# Substitutions in a minibinder against bacterial heat shock protein 15

The target was bacterial heat shock protein 15.

Target sequence: MSEAKCTPADDLRIDVWLWAARFFKTRSLAKQAVGGGKVELNGGPCKAARPVRVGDRMIVRRGEETMEVEVLGLSGQRGPAPVAQALYRESEASRVAREAARANRRLMLAPRPVGRPGKHDRADLRRLKEAGSNQD

Starting binder sequence: SKSYEIKKGNLTLRFELFEKEDGNEWLLMEFYKSKKGKFKIAFGSKVSNMSKEEIKEWVEEGVKFMAFYRPEVLEVFKDFDWEEFKKVLLN

Predicted starting complex, target first:
Amino acid sequence: MSEAKCTPADDLRIDVWLWAARFFKTRSLAKQAVGGGKVELNGGPCKAARPVRVGDRMIVRRGEETMEVEVLGLSGQRGPAPVAQALYRESEASRVAREAARANRRLMLAPRPVGRPGKHDRADLRRLKEAGSNQD
Amino acid sequence: SKSYEIKKGNLTLRFELFEKEDGNEWLLMEFYKSKKGKFKIAFGSKVSNMSKEEIKEWVEEGVKFMAFYRPEVLEVFKDFDWEEFKKVLLN
């Protein structure tokens, strides 16, 4: 007996899946992202028409953010965000890295405009509290 | 691989247990119509470390998610036989 997977009549394309899972707003954008090398499947490059299977792993780049996900579901339809998020699970390492990068960007982008009062006051308050609690 | 399925007319709800190359065991649930107006929805999970009761809960939750896309899955699921499912797939 063949060990080939008994698949339903239609395979689901990766570009359709990416759209259905809401990684991209349109199927055309998803197709462009795959063609532009923004998407890796199971450790390698892929074509937009490549079939997606449950258990596949993807790395998806969107702007400055990268997500590593495991495919948990397949649908040719695009549902609302909570339902679409059930189609995949982000790896814990990927989620932690994204959140750390976002937090670091906020700190790096925290404004220090000319004439903003209070920055010295906050620094002084912190140093005062540290001196009081950490007196050697 | 082992499978268990329920059919109602042109609708099929199919479960398959398979092993990936990394040795992890996966349970796949597929709901599809194979003719005019065809569609396919699938969900899956690693089950290597799940109890049989956890697998039952996952099946029930997966059907709820499928029902959002295709509520006709609920009519097919009425014929789901947990004891036969266990015998065929989880034995």
């Amino acid at each position: 007996m063949s060990e080939a997977k008994c698949t339903p009549a239609d395979d689901l394309r990766i570009d359709v899946w990416l759209w259905a899972a809401r990684f991209f707003k349109t199927r055309s954008l998803a197709k462009q992202a795959v063609g532009g090398g923004k998407v890796e499947l199971n450790g390698g490059p892929c074509k937009a028409a490549r079939p997606v299977r449950v258990g596949d792993r993807m790395i998806v780049r969107r702007g400055e953010e990268t997500m590593e996900v495991e495919v948990l579901g397949l649908s040719g339809q695009r549902g609302p965000a909570p339902v679409a998020q059930a189609l995949y699970r982000e790896s814990e390492a990927s989620r932690v890295a994204r959140e750390a990068a976002r937090a670091n960007r906020r700190l790096m982008l925290a404004p220090r405009p000319v004439g903003r009062p209070g920055k010295h006051d906050r620094a002084d308050l912190r140093r005062l509290k540290e001196a009081g609690s950490n007196q050697d | 691989s082992k499978s268990y399925e329920i059919k109602k007319g042109n609708l099929t709800l199919r479960f398959e247990l398979f092993e990936k190359e990394d040795g992890n065991e996966w349970l796949l649930m597929e709901f599809y119509k194979s003719k005019k107006g065809k569609f396919k929805i699938a969900f899956g999970s690693k089950v290597s470390n799940m109890s049989k009761e956890e697998i039952k809960e996952w099946v029930e939750e997966g059907v709820k998610f499928m029902a959002f896309y295709r509520p006709e899955v609920l009519e097919v699921f009425k014929d789901f036989d947990w004891e036969e499912f266990k015998k065929v797939l989880l034995n």

All structures and effects described here were computed, and none was measured by experiment.

## Ala42Val

The Ala42Val mutant's predicted binding paralleled that of the starting design, which remained the working design. In the binder's fourth strand, both alanine and valine packed against target Leu74 and formed a backbone hydrogen bond with it. The binder shifted, gaining a hydrogen bond from its Lys20 to the target Val54 backbone but losing packing on target Pro8 and Pro80. These changes may have offset each other.

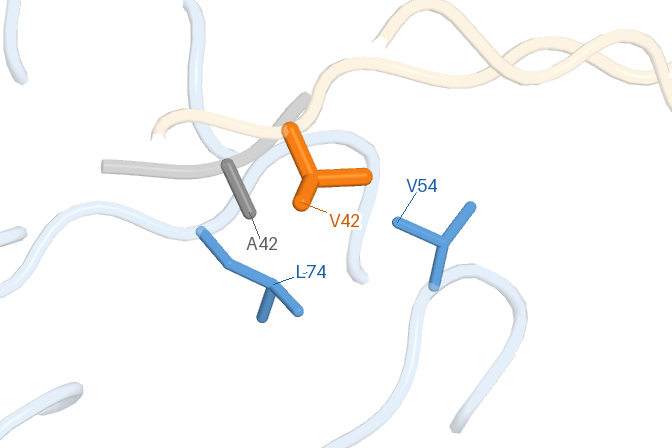
Ala42Val near target Val54 and Leu74, with the old side chain gray, the new one orange and target residues blue. These views use one predicted model apiece and draw its polar contacts as dashes; a bond that most other predictions lack is treated as absent in the text.

## Arg14Trp/Glu16Gln/Trp26His/Phe43Met

The modelled interface after Arg14Trp/Glu16Gln/Trp26His/Phe43Met was far less stable, and the mutant was discarded. Binder Trp26, in the third strand, had covered target Val54, Gly55, Glu70 and Leu72, whereas histidine made no lasting contact. Binder Phe43, in the fourth strand, had packed on target Gly73, Ala86 and Leu87, but methionine only grazed the surface. The loss of these large aromatic groups probably outweighed the new packing of binder Trp14 on target Lys5.

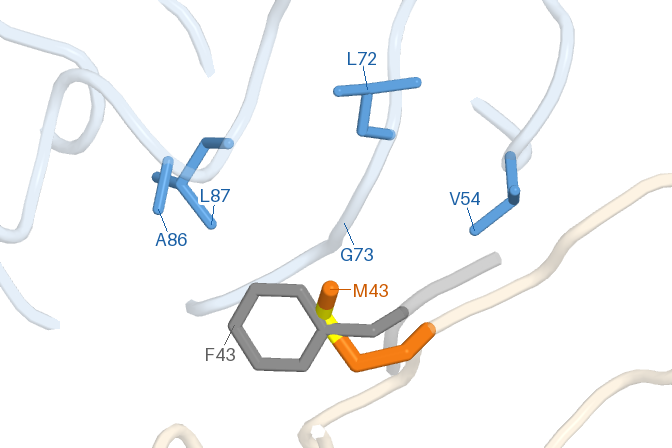
Phe43Met with target Val54, Leu72, Gly73, Ala86 and Leu87.

## Lys38Leu/Lys40His/Phe43Glu/Phe68Leu

Lys38Leu/Lys40His/Phe43Glu/Phe68Leu was expected to weaken the complex greatly and was not kept. No reliable binding mode emerged. Previously, the binder's loop residue Lys40 had rested on target Pro8, and its helical Phe68 on target Pro80 and Val83. A charged glutamate at position 43, facing a nonpolar patch, was a plausible cause, although no substitution was isolated.

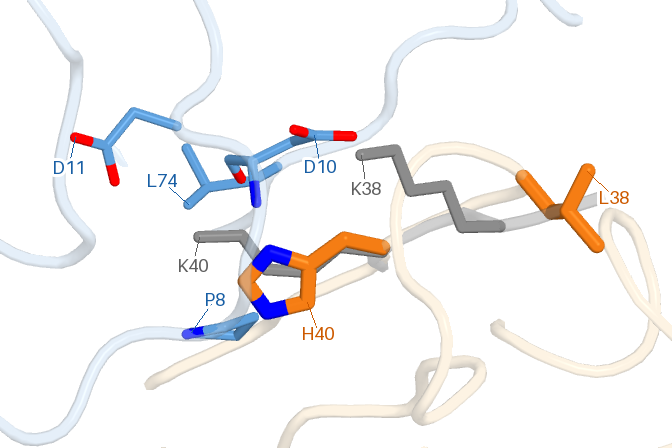
Lys40His and Lys38Leu, overlaid on the earlier pose, with target Pro8, Asp10, Asp11 and Leu74.

## Phe18Tyr/Trp26Ile/Phe43Val/Phe68Trp

In predicted binding, the Phe18Tyr/Trp26Ile/Phe43Val/Phe68Trp mutant fell far below the working design and was dropped. It could not be placed on the target with confidence. Isoleucine and valine are hydrophobic, but may have been too small to cover the surfaces occupied by binder Trp26 and Phe43. The other substitutions could also have contributed.

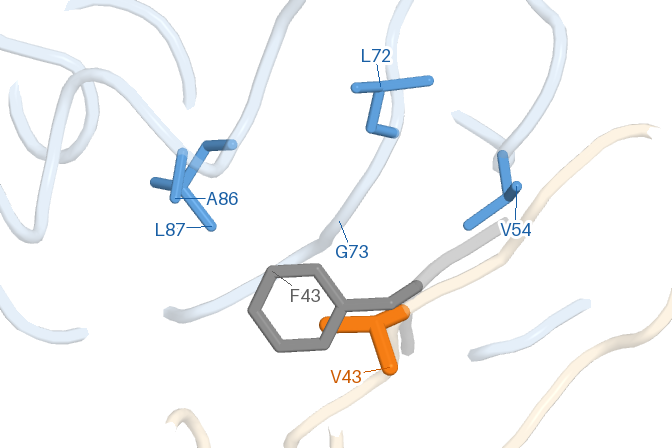
Phe43Val with target Val54, Leu72, Gly73, Ala86 and Leu87.

## Glu30Ala

After Glu30Ala, the computed interface was much less stable, and glutamate was retained. The mutant had no dependable placement on the target. Binder Glu30, in the third strand, had made no persistent target contact, so the contacts did not explain the loss.

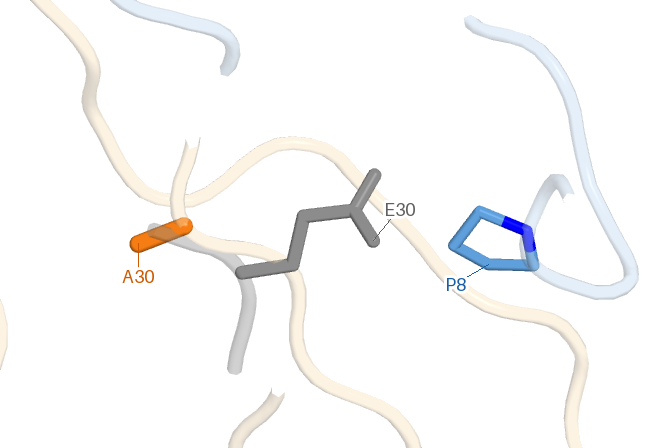
Glu30Ala, overlaid on the earlier pose, near target Pro8.

## Ser45Asp

Ser45Asp was expected to strengthen the complex, and this mutant became the working design. Serine at this position in the binder's fourth strand had not engaged the target, whereas aspartate formed a salt bridge with target Arg89. The complementary charge likely added an anchor beside the existing backbone pairing.

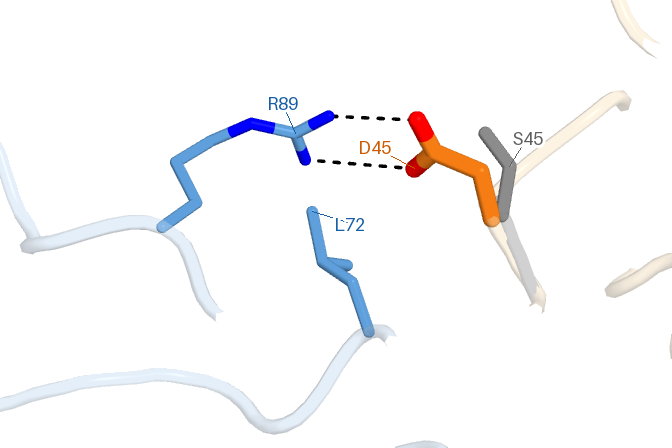
Ser45Asp with target Leu72 and Arg89.

## Leu28Arg/Ala42Lys/Phe68Tyr/Tyr69Trp

The Leu28Arg/Ala42Lys/Phe68Tyr/Tyr69Trp mutant was predicted to underperform the working design by a wide margin and was set aside. Binder Leu28, in the third strand, had packed on target Val54, but arginine did not. Binder Lys42 preserved the contacts with target Leu74. In the binder's helix, Tyr68 kept target Val83 but lost Gly79 and Pro80, while Trp69 exchanged target Gln77 for Gly79.

The binder also moved, gaining a salt bridge from Lys40 to target Asp10 while losing one from Lys46 to target Glu70, along with the packing of Trp26 on target Leu72. The penalty may have reflected these losses together.

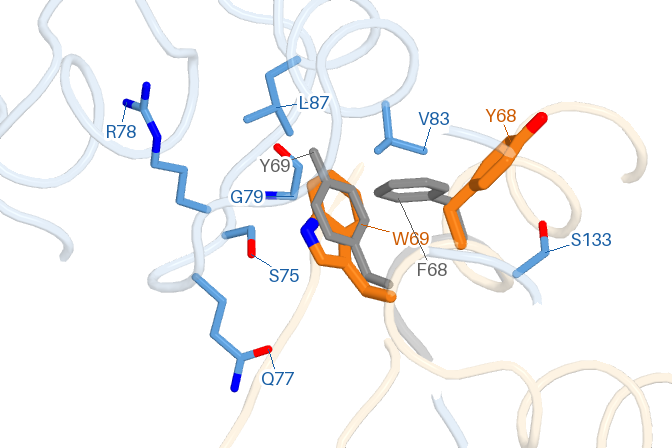
Tyr69Trp and Phe68Tyr, with the old binder overlaid on the new pose, near target Ser75, Gln77, Gly79 and Val83.

## Phe43Met/Gly44Ala/Phe68Leu/Arg70Glu

The interface after Phe43Met/Gly44Ala/Phe68Leu/Arg70Glu was modelled as far less stable, and the working design was unchanged. Binder Met43 again made only glancing contact, and Leu68 reached only target Val83. Binder Ala44 kept glycine's backbone hydrogen bond to target Leu72, and binder Glu70 kept arginine's hydrogen bond to target Gln77.

The new methyl group at position 44 met target Val54, which binder Trp26 no longer contacted in the shifted complex. Crowding there and thinner aromatic packing were both possible causes.

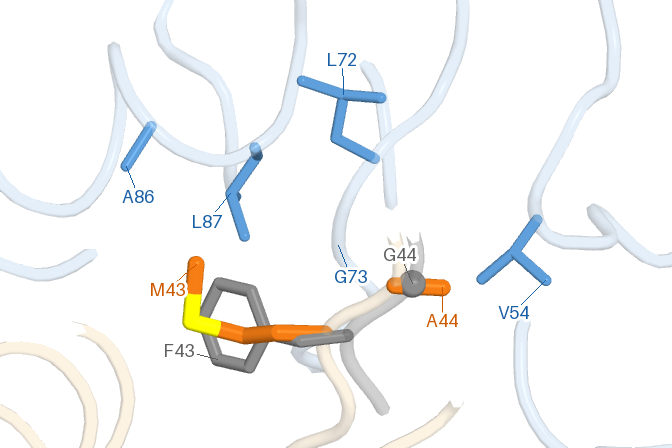
Phe43Met and Gly44Ala with target Val54, Leu72, Gly73, Ala86 and Leu87.

## Gly44Asp

Gly44Asp was expected to weaken the complex severely and was rejected. No credible bound arrangement was found. Binder Gly44 had paired with the backbone of target Leu72, where a side chain would lie close to target Val54. Aspartate probably introduced both bulk and charge into a tight, nonpolar space.

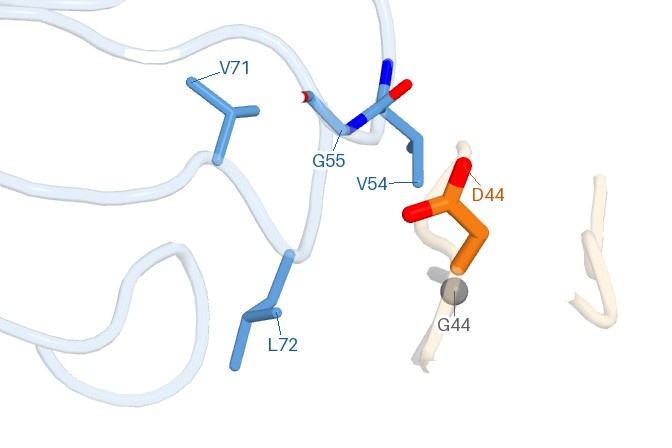
Gly44Asp, overlaid on the earlier pose, with target Val54, Gly55, Val71 and Leu72.

## Arg14Lys

The Arg14Lys mutant's predicted binding was comparable to that of the working design, and it was not adopted. Arginine, in the binder's second strand, had merely brushed target Ala4, and lysine made no lasting contact. Exchanging positive residues at this peripheral site apparently mattered little.

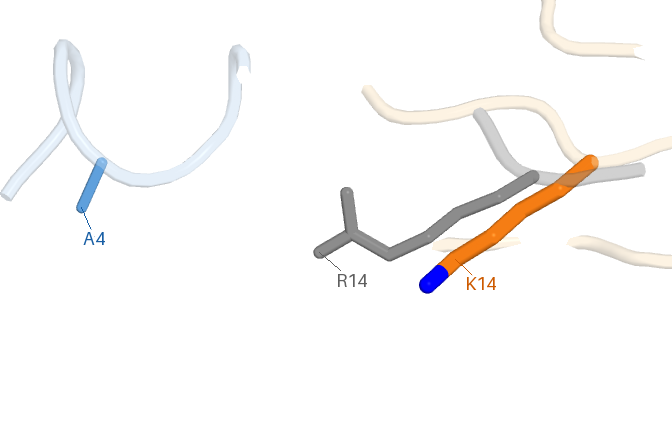
Arg14Lys near target Ala4.

## Glu30Gly

The modelled interface after Glu30Gly was less stable, so glutamate again stayed. In the working design, binder Glu30 packed on target Thr7. Glycine lost this contact, although binder Ile41 gained one with target Ser75. Because alanine had been unfavorable even when no such contact was seen, glutamate may also have supported the binder's own sheet.

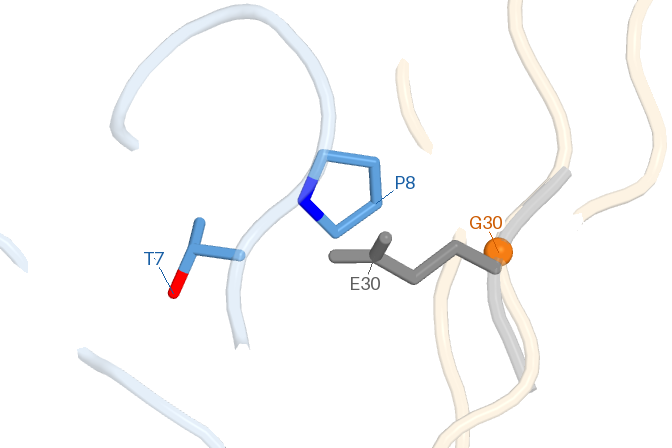
Glu30Gly with target Thr7 and Pro8.

## Arg70Ser

Arg70Ser was expected to leave the complex about as stable as before and was not carried forward. Serine in this binder loop lost the hydrogen bond to target Gln77, while a shift brought binder Phe39 against target Leu74. The bond was presumably either dispensable or compensated by that packing.

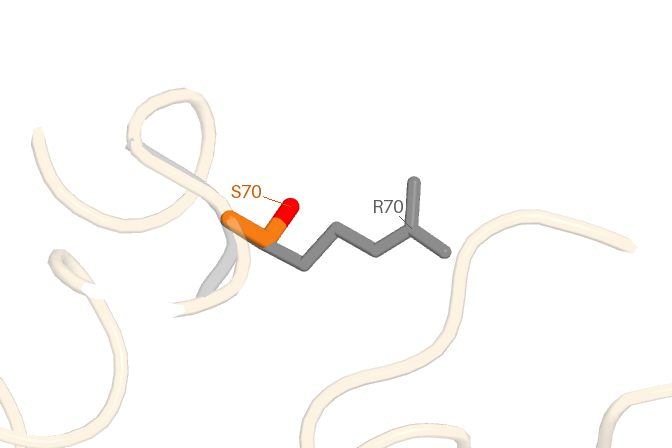
Arg70Ser, with the old binder overlaid on the new pose and no target residue close enough to draw.

## Ala42His

The Ala42His mutant was predicted to bind less well than the working design and was discarded. Histidine preserved both the backbone hydrogen bond and the packing with target Leu74, so the contacts gave no explanation. Since valine had been tolerated, a larger, more polar side chain may have suited this site less well.

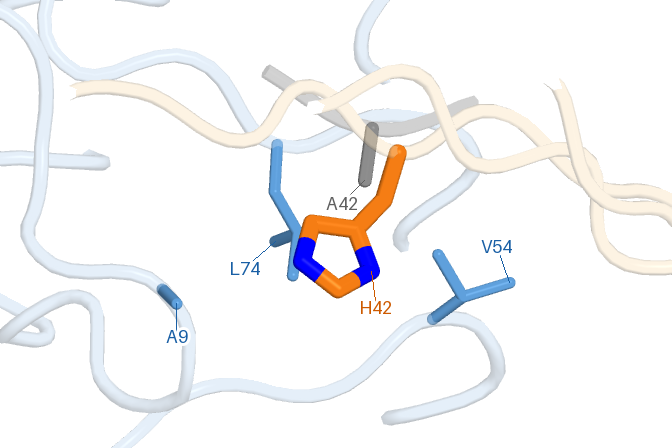
Ala42His with target Ala9, Val54 and Leu74.

## Glu16Trp/Lys38Asn/Gly44Thr/Phe68Met

After Glu16Trp/Lys38Asn/Gly44Thr/Phe68Met, the computed interface was far less stable, and the mutant was dropped. Its position on the target was uncertain. In the working design, binder Glu16 had packed on target Ala4, and binder Lys38 had formed a salt bridge with target Asp10. Removing that positive charge may have contributed, as may placing a branched side chain at the apparently confined position 44.

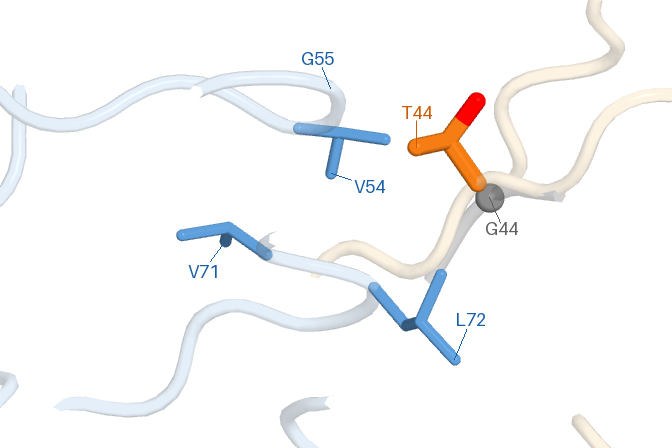
Gly44Thr, overlaid on the earlier pose, with target Val54, Gly55, Val71 and Leu72.

## Glu16His/Phe18Tyr/Leu28Gln/Phe65Leu

Glu16His/Phe18Tyr/Leu28Gln/Phe65Leu was expected to strengthen the complex, and the mutant became the working design. In the binder's sheet, His16 lightly touched target Cys6 in place of packing on Ala4, Tyr18 grazed target Val54 as phenylalanine had, and Gln28 maintained the packing on Val54. In its helix, Leu65 still covered target Val83 and Ala86.

Binder Lys20 gained a hydrogen bond to the target Val54 backbone, while Trp26 lost target Leu72 and Phe68 lost target Gly79. These modest changes did not clearly explain the gain, and no single substitution could be credited.

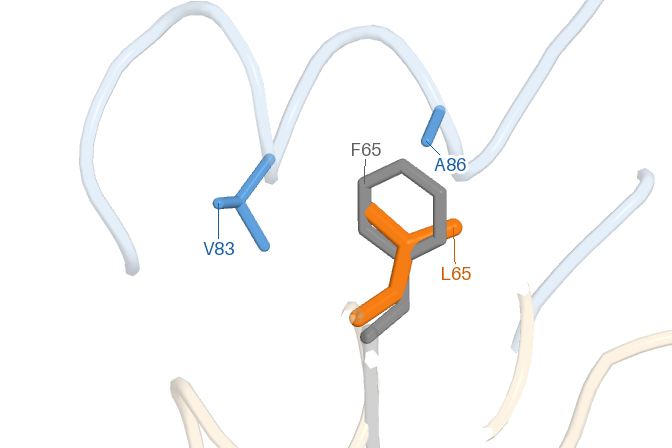
Phe65Leu with target Val83 and Ala86.

## Phe68Tyr

The Phe68Tyr mutant's predicted binding matched that of the working design, which was retained. Both rings packed from the binder's helix onto target Val83, and the added hydroxyl appeared to bring no benefit.

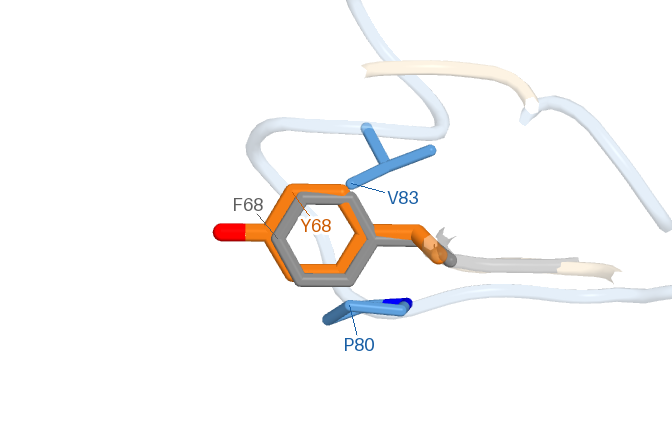
Phe68Tyr with target Pro80 and Val83.

## The final design

The best design combined Ser45Asp with Glu16His/Phe18Tyr/Leu28Gln/Phe65Leu. It had a confidently modelled interface and was predicted to bind far better than the starting design.

Final binder sequence: SKSYEIKKGNLTLRFHLYEKEDGNEWLQMEFYKSKKGKFKIAFGDKVSNMSKEEIKEWVEEGVKLMAFYRPEVLEVFKDFDWEEFKKVLLN

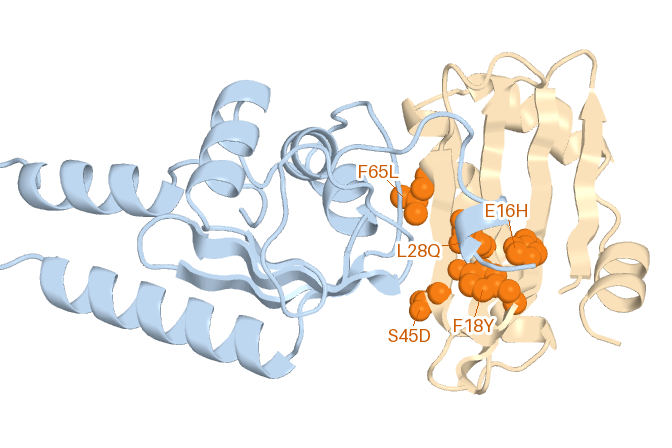
The final complex, with the target pale blue, the binder pale orange and side chains that differ from the start as orange spheres.

## What the predictions favored

The predictions favored a binder strand paired with the target backbone at Leu72 and Leu74. Along that strand, they favored alanine or valine at 42, phenylalanine at 43 against target Gly73, Ala86 and Leu87, glycine at 44, and aspartate at 45 opposite target Arg89. Ser45Asp was the only gain traced to a single substitution.

Beside the strand, binder Trp26 covered target Val54, Gly55 and Glu70, with leucine or glutamine at 28 also packing on Val54. The helix met target Val83 through Leu65, Tyr69 and either phenylalanine or tyrosine at 68. Binder positions 14 and 70 tolerated lysine and serine, respectively.

The predictions argued against aspartate at binder position 44, histidine at 42, and trimming Glu30 to alanine or glycine. Other side chains at 44 and replacements of Trp26 or Phe43 also fared poorly, although these were examined only alongside other substitutions.